# Designing an antibody against a Flavobacteriaceae response regulatory domain-containing protein

The binder, an antibody Fv, covers a surface where strands and a loop lie beside a helix, mixing leucines and aromatic rings with charged side chains. That surface belongs to a response regulatory domain-containing protein from Flavobacteriaceae.

Target: MPTKEPGHYVLLTDDNTYFVEYLLGHLELSPSIHQAMVFEDNETAFNFQKYLREKCNLVTSVNTFID

Starting binder: VH: EVQLVQSGAEVKKPGASVKVSCKASGYTFTKYNMHWVRQAPGQGLEWIGYIRPYDGRATYRRKFQGRVTMTADTSTSTVYMELSSLRSEDTAVYYCARYFMKNPPEDVRVYWGQGTLVTVSS VL: DVQVTQSPSSLSASVGDRVTITCRSSQSSNSNNQRIEISWYLHKPGKAPQLLIYEDSKRVSGVPDRFSGSGSGTDFTLTISSLQPEDFATYYCQQGQDNTSTFGQGTKVEIK

Structure prediction before any mutation:
């Protein structure tokens, strides 16, 4: 398992959209990385990746965001 | 702290329009959606729709499609909901609400405005 | 649009009673074949609604543990294990799905 690493991480879908928000059945995606939810460490990003897979069947990859 | 402050009560005649404002503070306005919910006297809660402030796109419940317009002004961190062709059954308290996940993916919260009474009477 | 029906519409109960409120959805999955999820709210006159339970059974931090949610498929319940005087309110379930939201019609709980 990877160690917790600080940084800026985003979740990218198979459709070249970024994860923006999921709350109470409302899933938001955007093609703009600047609207993406940014995770401050890789562990949090991977936990959220798993959550999205389980809750809304959304397949993502964890990518670094370089601003 | 997160705050949602709504405009004051309105009295309108049937056929008119009303525009209710919701001024947000304490968070990055463009990162989060804003929902609108109403409650008519003696009735239950009714979800109206939501707006994405960063691009102004909105989704409305079918019942309201064609009568409701939501807009966002990022320079003032304010969302507006306008309801046209008012009828007596539109008399209700209107709430703006922001959903929030305090400790992702856990700890969901909802922040509510104080409510705006809109009365439609002849 | 999804329809959500609560039962009962109202009830009267005494302090200490166990109260059960049910919520039934017209659909068991969203357009992407994912299970629906239910939230529960408490609403008192003159106040904004308060979220109690989300994702069927997860309690919002600070909500007393006498409130619990359960269910699956199309049928969900909110249980108050020992009714307290401050629990007099109207309770709503809410289904969120496909970027829309639907409230049930509400259940008024009256304390005798």
């Amino acid at each position: 398992m990877p160690t917790k690493e600080p940084g800026h991480y985003v979740l990218l879908t198979d459709d070249n959209t970024y994860f923006v928000e999921y709350l109470l059945g409302h899933l938001e995606l955007s093609p703009s990385i600047h609207q993406a939810m940014v995770f401050e460490d890789n562990e949090t990003a991977f936990n959220f990746q798993k959550y999205l897979r389980e809750k809304c069947n959304l397949v993502t990859s964890v990518n670094t965001f370089i601003d | 702290e997160v705050q949602l402050v709504q405009s004051g009560a309105e009295v309108k005649k049937p056929g008119a329009s009303v525009k209710v404002s919701c001024k947000a503070s304490g968070y990055t306005f463009t990162k989060y959606n804003m929902h609108w919910v109403r409650q008519a006297p003696g009735q239950g809660l009714e979800w109206i729709g939501y707006i994405r402030p960063y691009d102004g796109r909105a989704t409305y419940r079918r019942k309201f499609q064609g009568r409701v317009t939501m807009t966002a002004d990022t320079s003032t961190s304010t969302v507006y909901m306008e309801l046209s062709s008012l009828r007596s059954e539109d008399t209700a308290v209107y709430y703006c609400a922001r959903y929030f996940m305090k400790n992702p993916p856990e700890d969901v919260r909802v922040y509510w405005g104080q409510g705006t009474l809109v009365t439609v009477s002849s | 649009d999804v329809q959500v029906t609560q039962s009962p519409s109202s009830l009267s109960a005494s302090v200490g009673d166990r109260v059960t409120i049910t919520c039934r959805s017209s659909q068991s999955s969203n357009s992407n074949n994912q299970r629906i999820e239910i939230s529960w709210y408490l609403h008192k006159p003159g106040k904004a609604p308060q979220l109690l339970i989300y994702e069927d059974s997860k309690r919002v931090s600070g909500v007393p543990d006498r409130f619990s949610g359960s269910g699956s498929g199309t049928d969900f319940t909110l249980t108050i294990s020992s009714l307290q005087p401050e629990d007099f309110a109207t309770y709503y379930c809410q289904q969120g799905q496909d970027n829309t939201s639907t409230f049930g019609q509400g259940t008024k709980v009256e304390i005798k």

All structures and binding effects here are computed, not measured. Numbering is sequential along each chain. Binder residues are marked heavy or light; all others are the target's. Each mutant is built on the incumbent, the best design so far.

## Heavy Arg52Lys + light Thr100Tyr

Heavy Arg52 forms a salt bridge with target Glu28, and light Thr100's backbone hydrogen-bonds to His26. Is this mutant predicted to bind more tightly than the starting design?

No, about as tightly, so the start remains the incumbent. Lysine keeps the salt bridge, suggesting that either positive side chain serves, while tyrosine only grazes His26.

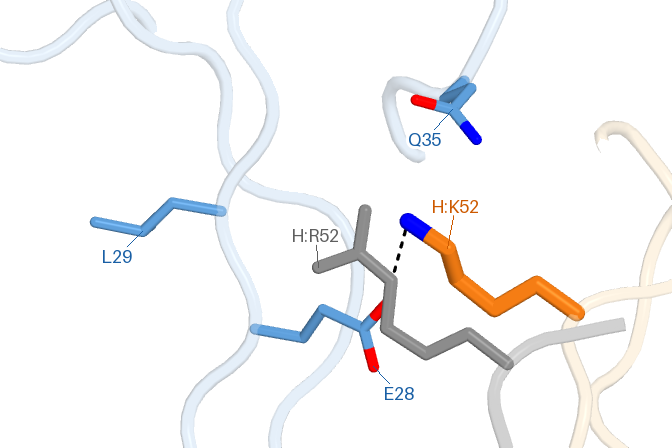
Heavy Arg52Lys near target Glu28, with the old side chain gray, the new one orange and target residues blue. Throughout, dashed lines are the polar contacts of just the one model drawn; the text counts only contacts that most of the models share.

## Light Arg35Lys + light Thr100Arg

Light Arg35 has no lasting contact; light Thr100 bonds to His26. Does this pair improve or worsen predicted binding?

It improves it, and both substitutions carry forward. The lysine merely brushes Lys55, and the arginine His26. Light Ser101 gains a hydrogen bond to His26, so the benefit may be indirect.

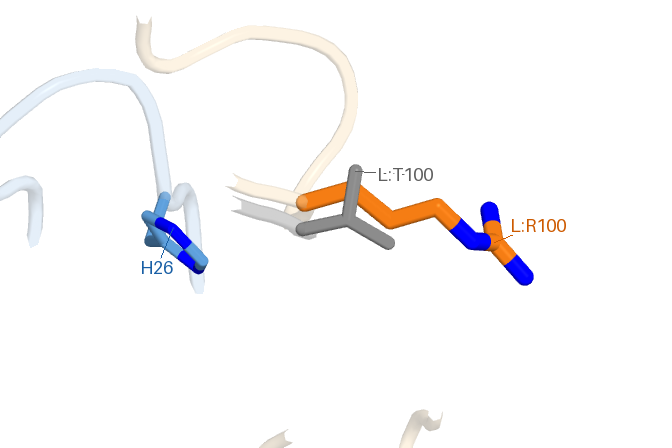
Light Thr100Arg beside target His26.

## Light Ser29Asn + light Arg100Leu

Light Ser29 has no steady partner, and light Arg100 skims His26. How would you describe the impact on modelled binding?

Negligible, most likely, and the incumbent stays. Both replacements engage the target as little as their predecessors, which may explain the tolerance.

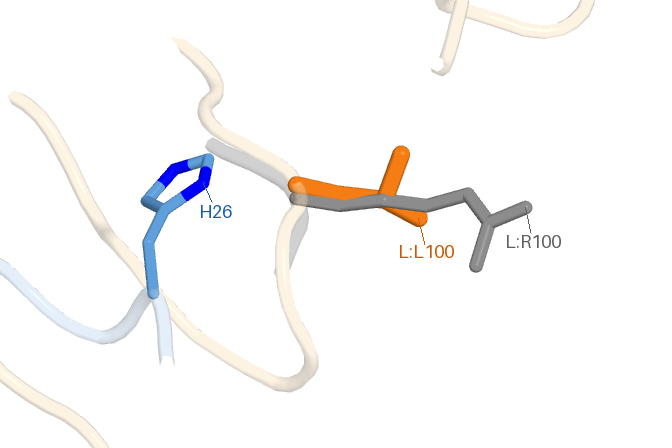
Light Arg100Leu beside target His26.

## Heavy His35Thr + heavy Tyr54His + light Asn33Tyr

Heavy His35 rests against His26, heavy Tyr54 against Gln35, and light Asn33 grazes Asn57. Might these substitutions make a weaker binder?

Yes, a weaker one is predicted. The new histidine adds a hydrogen bond to Gln35 and the tyrosine brushes Cys56, but threonine loses His26, perhaps being too short to reach it.

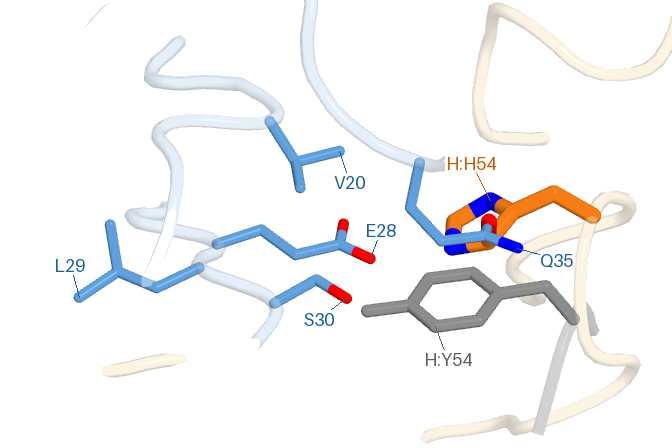
Heavy Tyr54His with target Gln35 and nearby residues.

## Light Gly96Asn + light Ser101Trp

Light Gly96 skims Leu24 and Gly25; light Ser101 hydrogen-bonds to His26. Should we expect a boost in binding?

No, expect a decline. Both newcomers meet Leu24 and tryptophan still bonds to His26, yet heavy Trp47 loses its contact with that histidine. The added bulk may crowd the target loop.

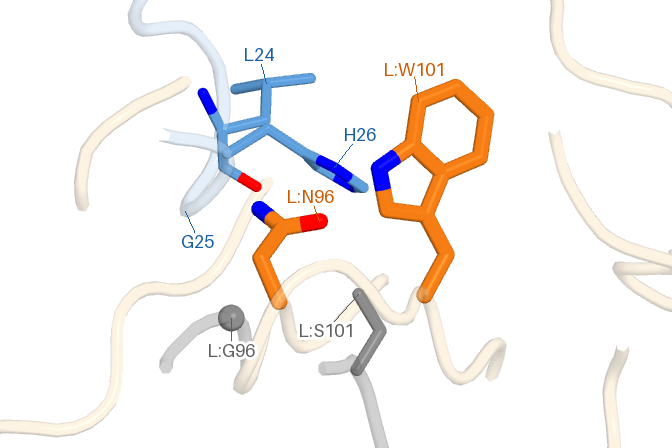
Light Ser101Trp + light Gly96Asn around target Leu24, Gly25 and His26.

## Heavy Met101Gly + heavy Pro105Phe + light Asn33Ser

Heavy Met101 contacts Leu23 and Phe48, heavy Pro105 contacts Phe48 and Tyr51, and light Asn33 grazes Asn57. Does this mutant bind more tightly than the incumbent?

Yes, more tightly in the prediction, and all three substitutions are kept. Phenylalanine lies against Phe48 and Tyr51, while glycine and serine make only glancing contacts. Heavy Lys102 gains a salt bridge to Glu21 and a backbone hydrogen bond with Tyr22. Aromatic packing and a more flexible loop could both contribute.

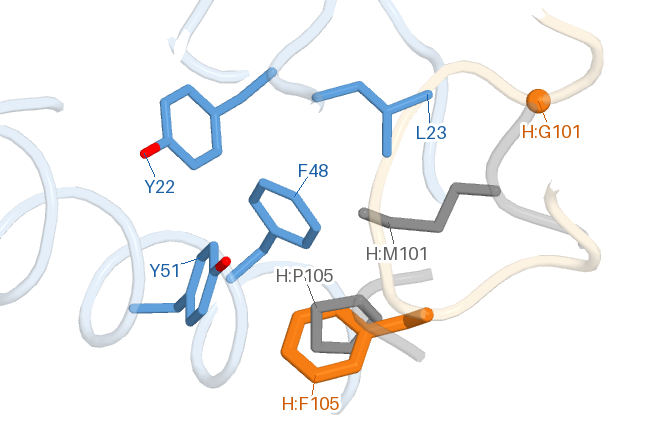
Heavy Met101Gly + heavy Pro105Phe with target Tyr22, Leu23, Phe48 and Tyr51.

## Heavy Tyr54Leu + light Glu55Leu

Heavy Tyr54 leans on Gln35; light Glu55 hydrogen-bonds to Tyr51 and pairs with Lys55. Do the leucines improve or worsen computed binding?

They worsen it. The heavy leucine retains Gln35 and the light one meets Tyr22 and Tyr51, but nonpolar contact apparently cannot replace glutamate's hydrogen bond and salt bridge.

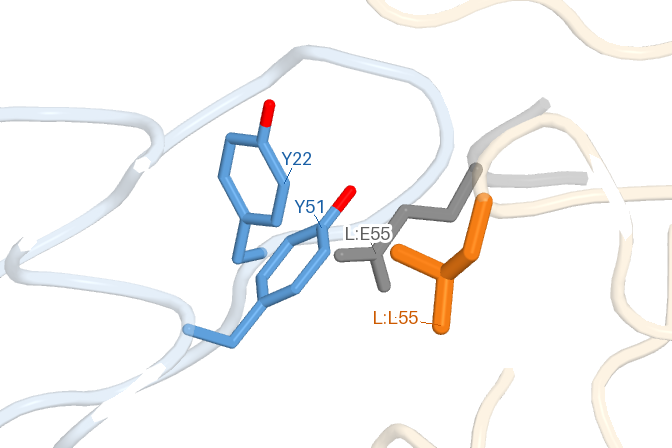
Light Glu55Leu near target Tyr22 and Tyr51, with the old binder laid onto the new pose.

## Heavy Tyr50Trp + heavy Asn103Ser + light Ser101Met

Heavy Tyr50 contacts His26 and hydrogen-bonds to Glu28, heavy Asn103 touches Met37 and Phe48, and light Ser101 bonds to His26. What impact on binding would you predict?

Strongly negative, most likely. Tryptophan keeps only His26, serine keeps only Phe48, and methionine meets Leu24 instead. Heavy His35 and heavy Trp47 also lose His26, suggesting that its surroundings are disrupted.

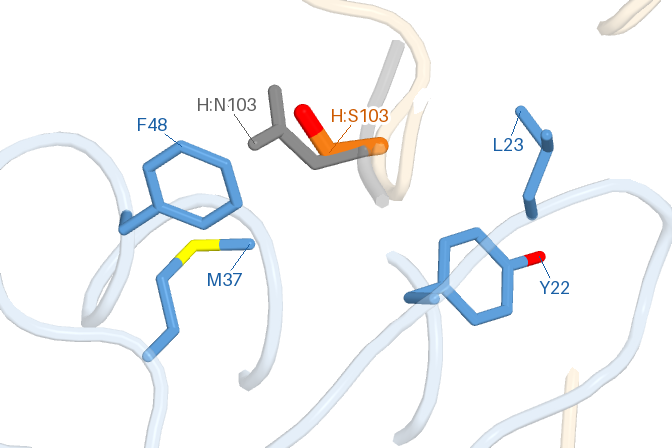
Heavy Asn103Ser near target Met37 and Phe48.

## Heavy Tyr50Trp + light Glu37Ile

Heavy Tyr50 spans His26 and Glu28; light Glu37 hydrogen-bonds to Tyr22 and forms a salt bridge with Lys55. Might this mutant be a weaker binder?

Yes, it is predicted to be far weaker. Tryptophan touches Glu28 without hydrogen-bonding, and isoleucine settles against Leu24 and Gly25. Lost polar bonds at either position could be responsible.

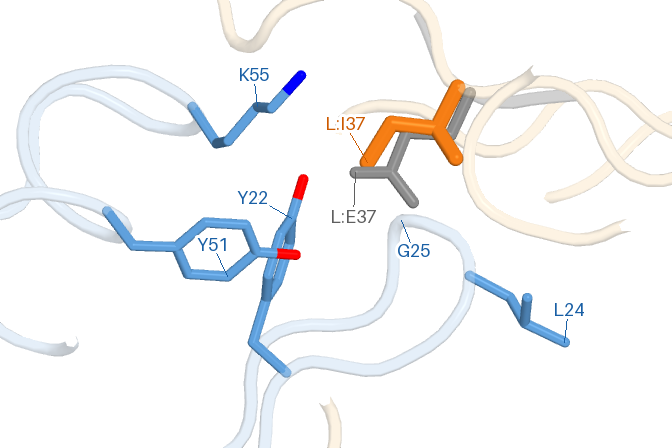
Light Glu37Ile among target Tyr22, Leu24, Gly25 and Lys55.

## Heavy Lys102Asn + light Glu55Pro

Heavy Lys102 engages Glu21 and Tyr22, and light Glu55 holds Tyr51 and Lys55. Should we expect stronger binding?

No, expect a steep decline. Asparagine meets Met37 instead, and proline scarcely reaches Tyr51. Removing both salt bridges probably hurts, and proline may also distort its loop.

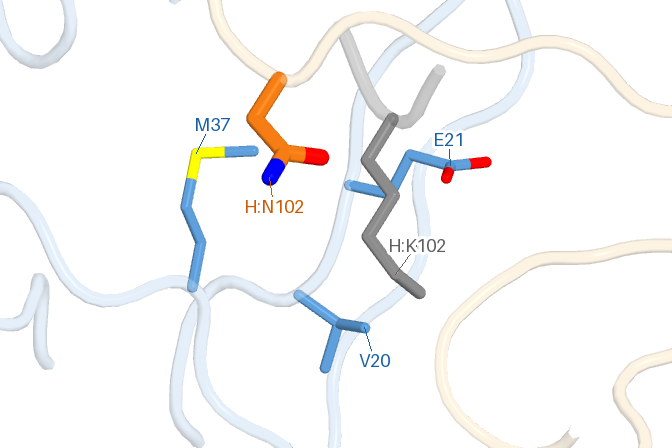
Heavy Lys102Asn with target Val20, Glu21 and Met37.

## Heavy Arg52Glu + heavy Gly101Ala

Heavy Arg52 pairs with Glu28 and bonds to Leu29's backbone; heavy Gly101 grazes Leu23. Is modelled binding tighter than the incumbent's?

No, much looser. Alanine still grazes Leu23, but glutamate only brushes Gln35. Since lysine appears tolerated at heavy 52, repulsion from Glu28 is plausible, though alanine may share the blame.

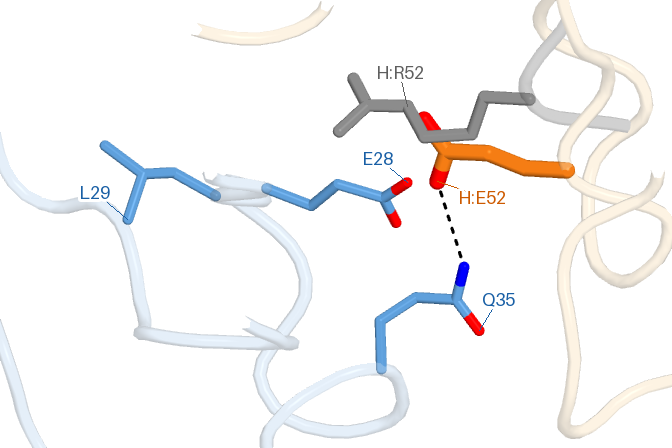
Heavy Arg52Glu with target Glu28, Leu29 and Gln35.

## Heavy His35Gln + heavy Pro104Ile

Heavy His35 supports His26, while heavy Pro104 nestles against Tyr22, Leu23 and Tyr51. Does predicted binding improve or worsen?

It worsens. Glutamine finds no steady partner, and isoleucine retains only Tyr51. The binder shifts on the target, and its new contacts apparently fail to offset the packing lost around His26.

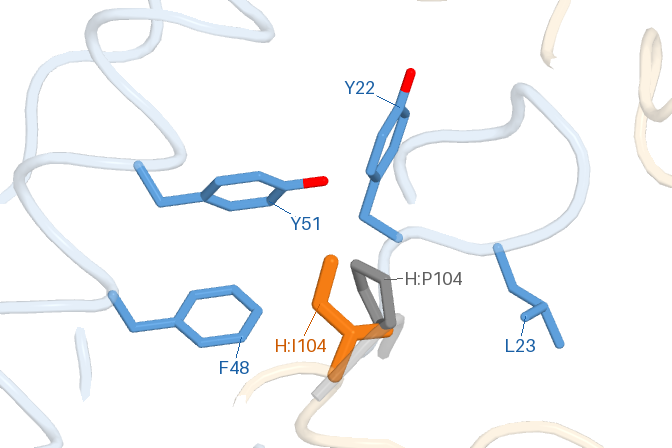
Heavy Pro104Ile among target Tyr22, Leu23, Phe48 and Tyr51.

## Heavy Asn33Pro + light Asp98Asn

Heavy Asn33 hydrogen-bonds to Glu28, and light Asp98 skims Gly25. How would you describe the expected effect on binding?

Negligible, most likely, so the incumbent stands. Proline rests against Glu28, perhaps compensating for the lost bond, and the new asparagine still skims Gly25. Heavy Lys102 loses Glu21 and Tyr22, suggesting that those contacts are dispensable.

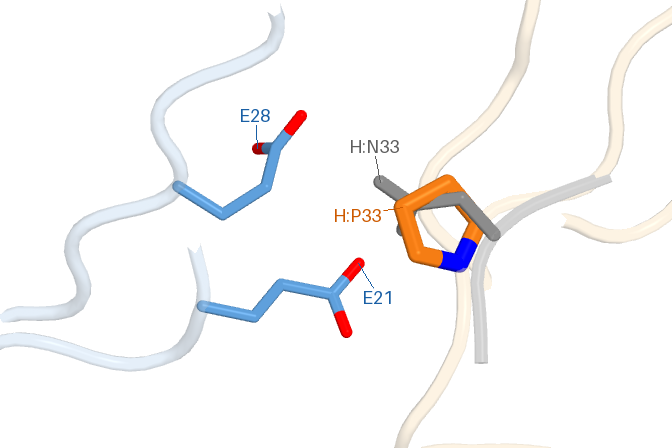
Heavy Asn33Pro with target Glu21 and Glu28.

## Heavy Pro104Met + light Gly96Asn

Heavy Pro104 contacts Tyr22, Leu23 and Tyr51; light Gly96 brushes Leu24 and Gly25. Could this pair weaken the binder?

Yes, computed binding is weaker. Methionine reaches Phe19, Tyr22 and Phe48, and asparagine meets Leu24. The contacts offer no clear explanation, though proline and glycine may help shape their loops.

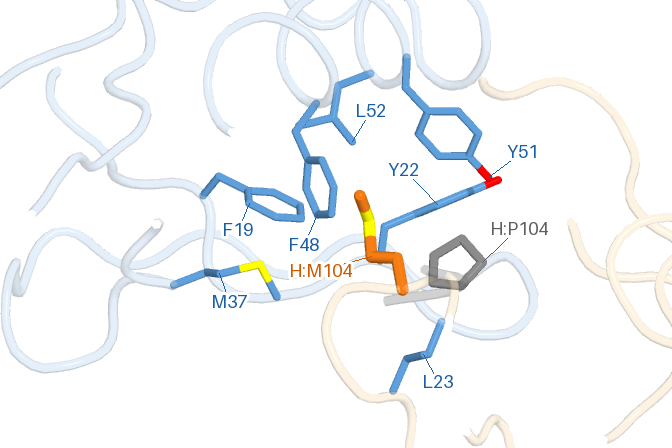
Heavy Pro104Met near target Phe19, Tyr22 and Phe48.

## Light Ser31Pro + light Arg100Leu

Light Ser31 lacks a steady contact, and light Arg100 grazes His26. Should we expect a boost?

Yes, a boost is predicted, and both substitutions are kept. Proline just reaches Asn57, and leucine skims Gly25 and His26, which explains little. The same leucine looks neutral alongside light Ser29Asn, hinting that proline helps, perhaps by stiffening its loop.

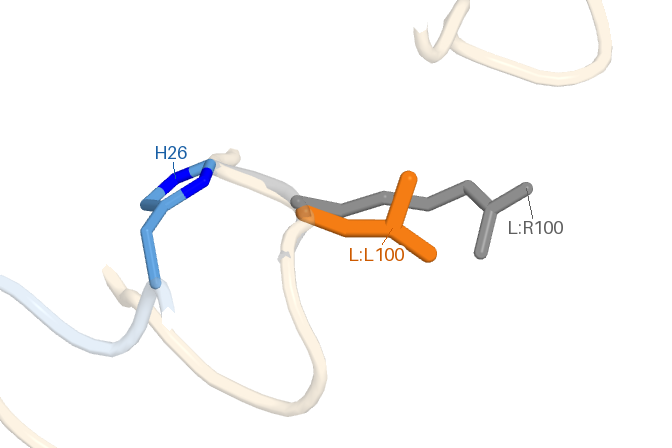
Light Arg100Leu next to target His26.

## What this target wants

The best design carries heavy Met101Gly + Pro105Phe and light Ser31Pro + Asn33Ser + Arg35Lys + Thr100Leu. It is predicted to bind far better than the start, with moderate confidence in the modelled interface.

Final binder: VH: EVQLVQSGAEVKKPGASVKVSCKASGYTFTKYNMHWVRQAPGQGLEWIGYIRPYDGRATYRRKFQGRVTMTADTSTSTVYMELSSLRSEDTAVYYCARYFGKNPFEDVRVYWGQGTLVTVSS VL: DVQVTQSPSSLSASVGDRVTITCRSSQSSNPNSQKIEISWYLHKPGKAPQLLIYEDSKRVSGVPDRFSGSGSGTDFTLTISSLQPEDFATYYCQQGQDNLSTFGQGTKVEIK

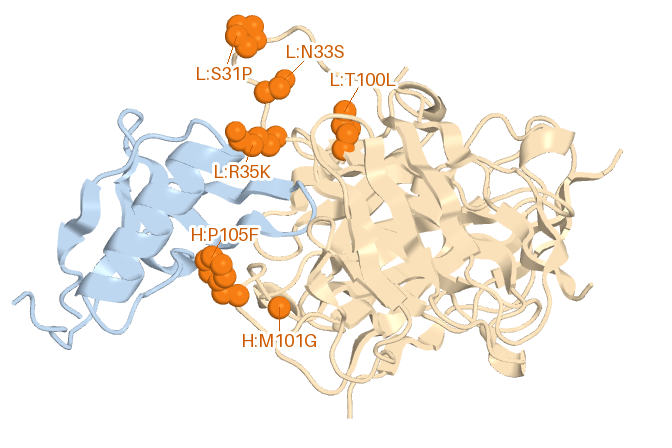
The final complex, with the target pale blue, the binder pale orange and side chains that differ from the start as orange spheres.

The predictions favor a positive side chain at heavy 52 and a hydrogen-bonding tyrosine at heavy 50, both facing target Glu28. Around target His26, they favor heavy His35, heavy Trp47 and the small, polar light Ser101. Glutamates at light 37 and 55 suit target Lys55 and its neighboring tyrosines. The hydrophobic patch of Leu23, Phe48 and Tyr51 suits a heavy loop carrying Gly101, Pro104 and Phe105.

Because the substitutions come in groups, individual effects remain inferences. Still, the predictions argue against negative charge at heavy 52, tryptophan at heavy 50, nonpolar residues at light 37 or 55, added bulk at light 96 or 101, and replacing heavy His35 or heavy Pro104.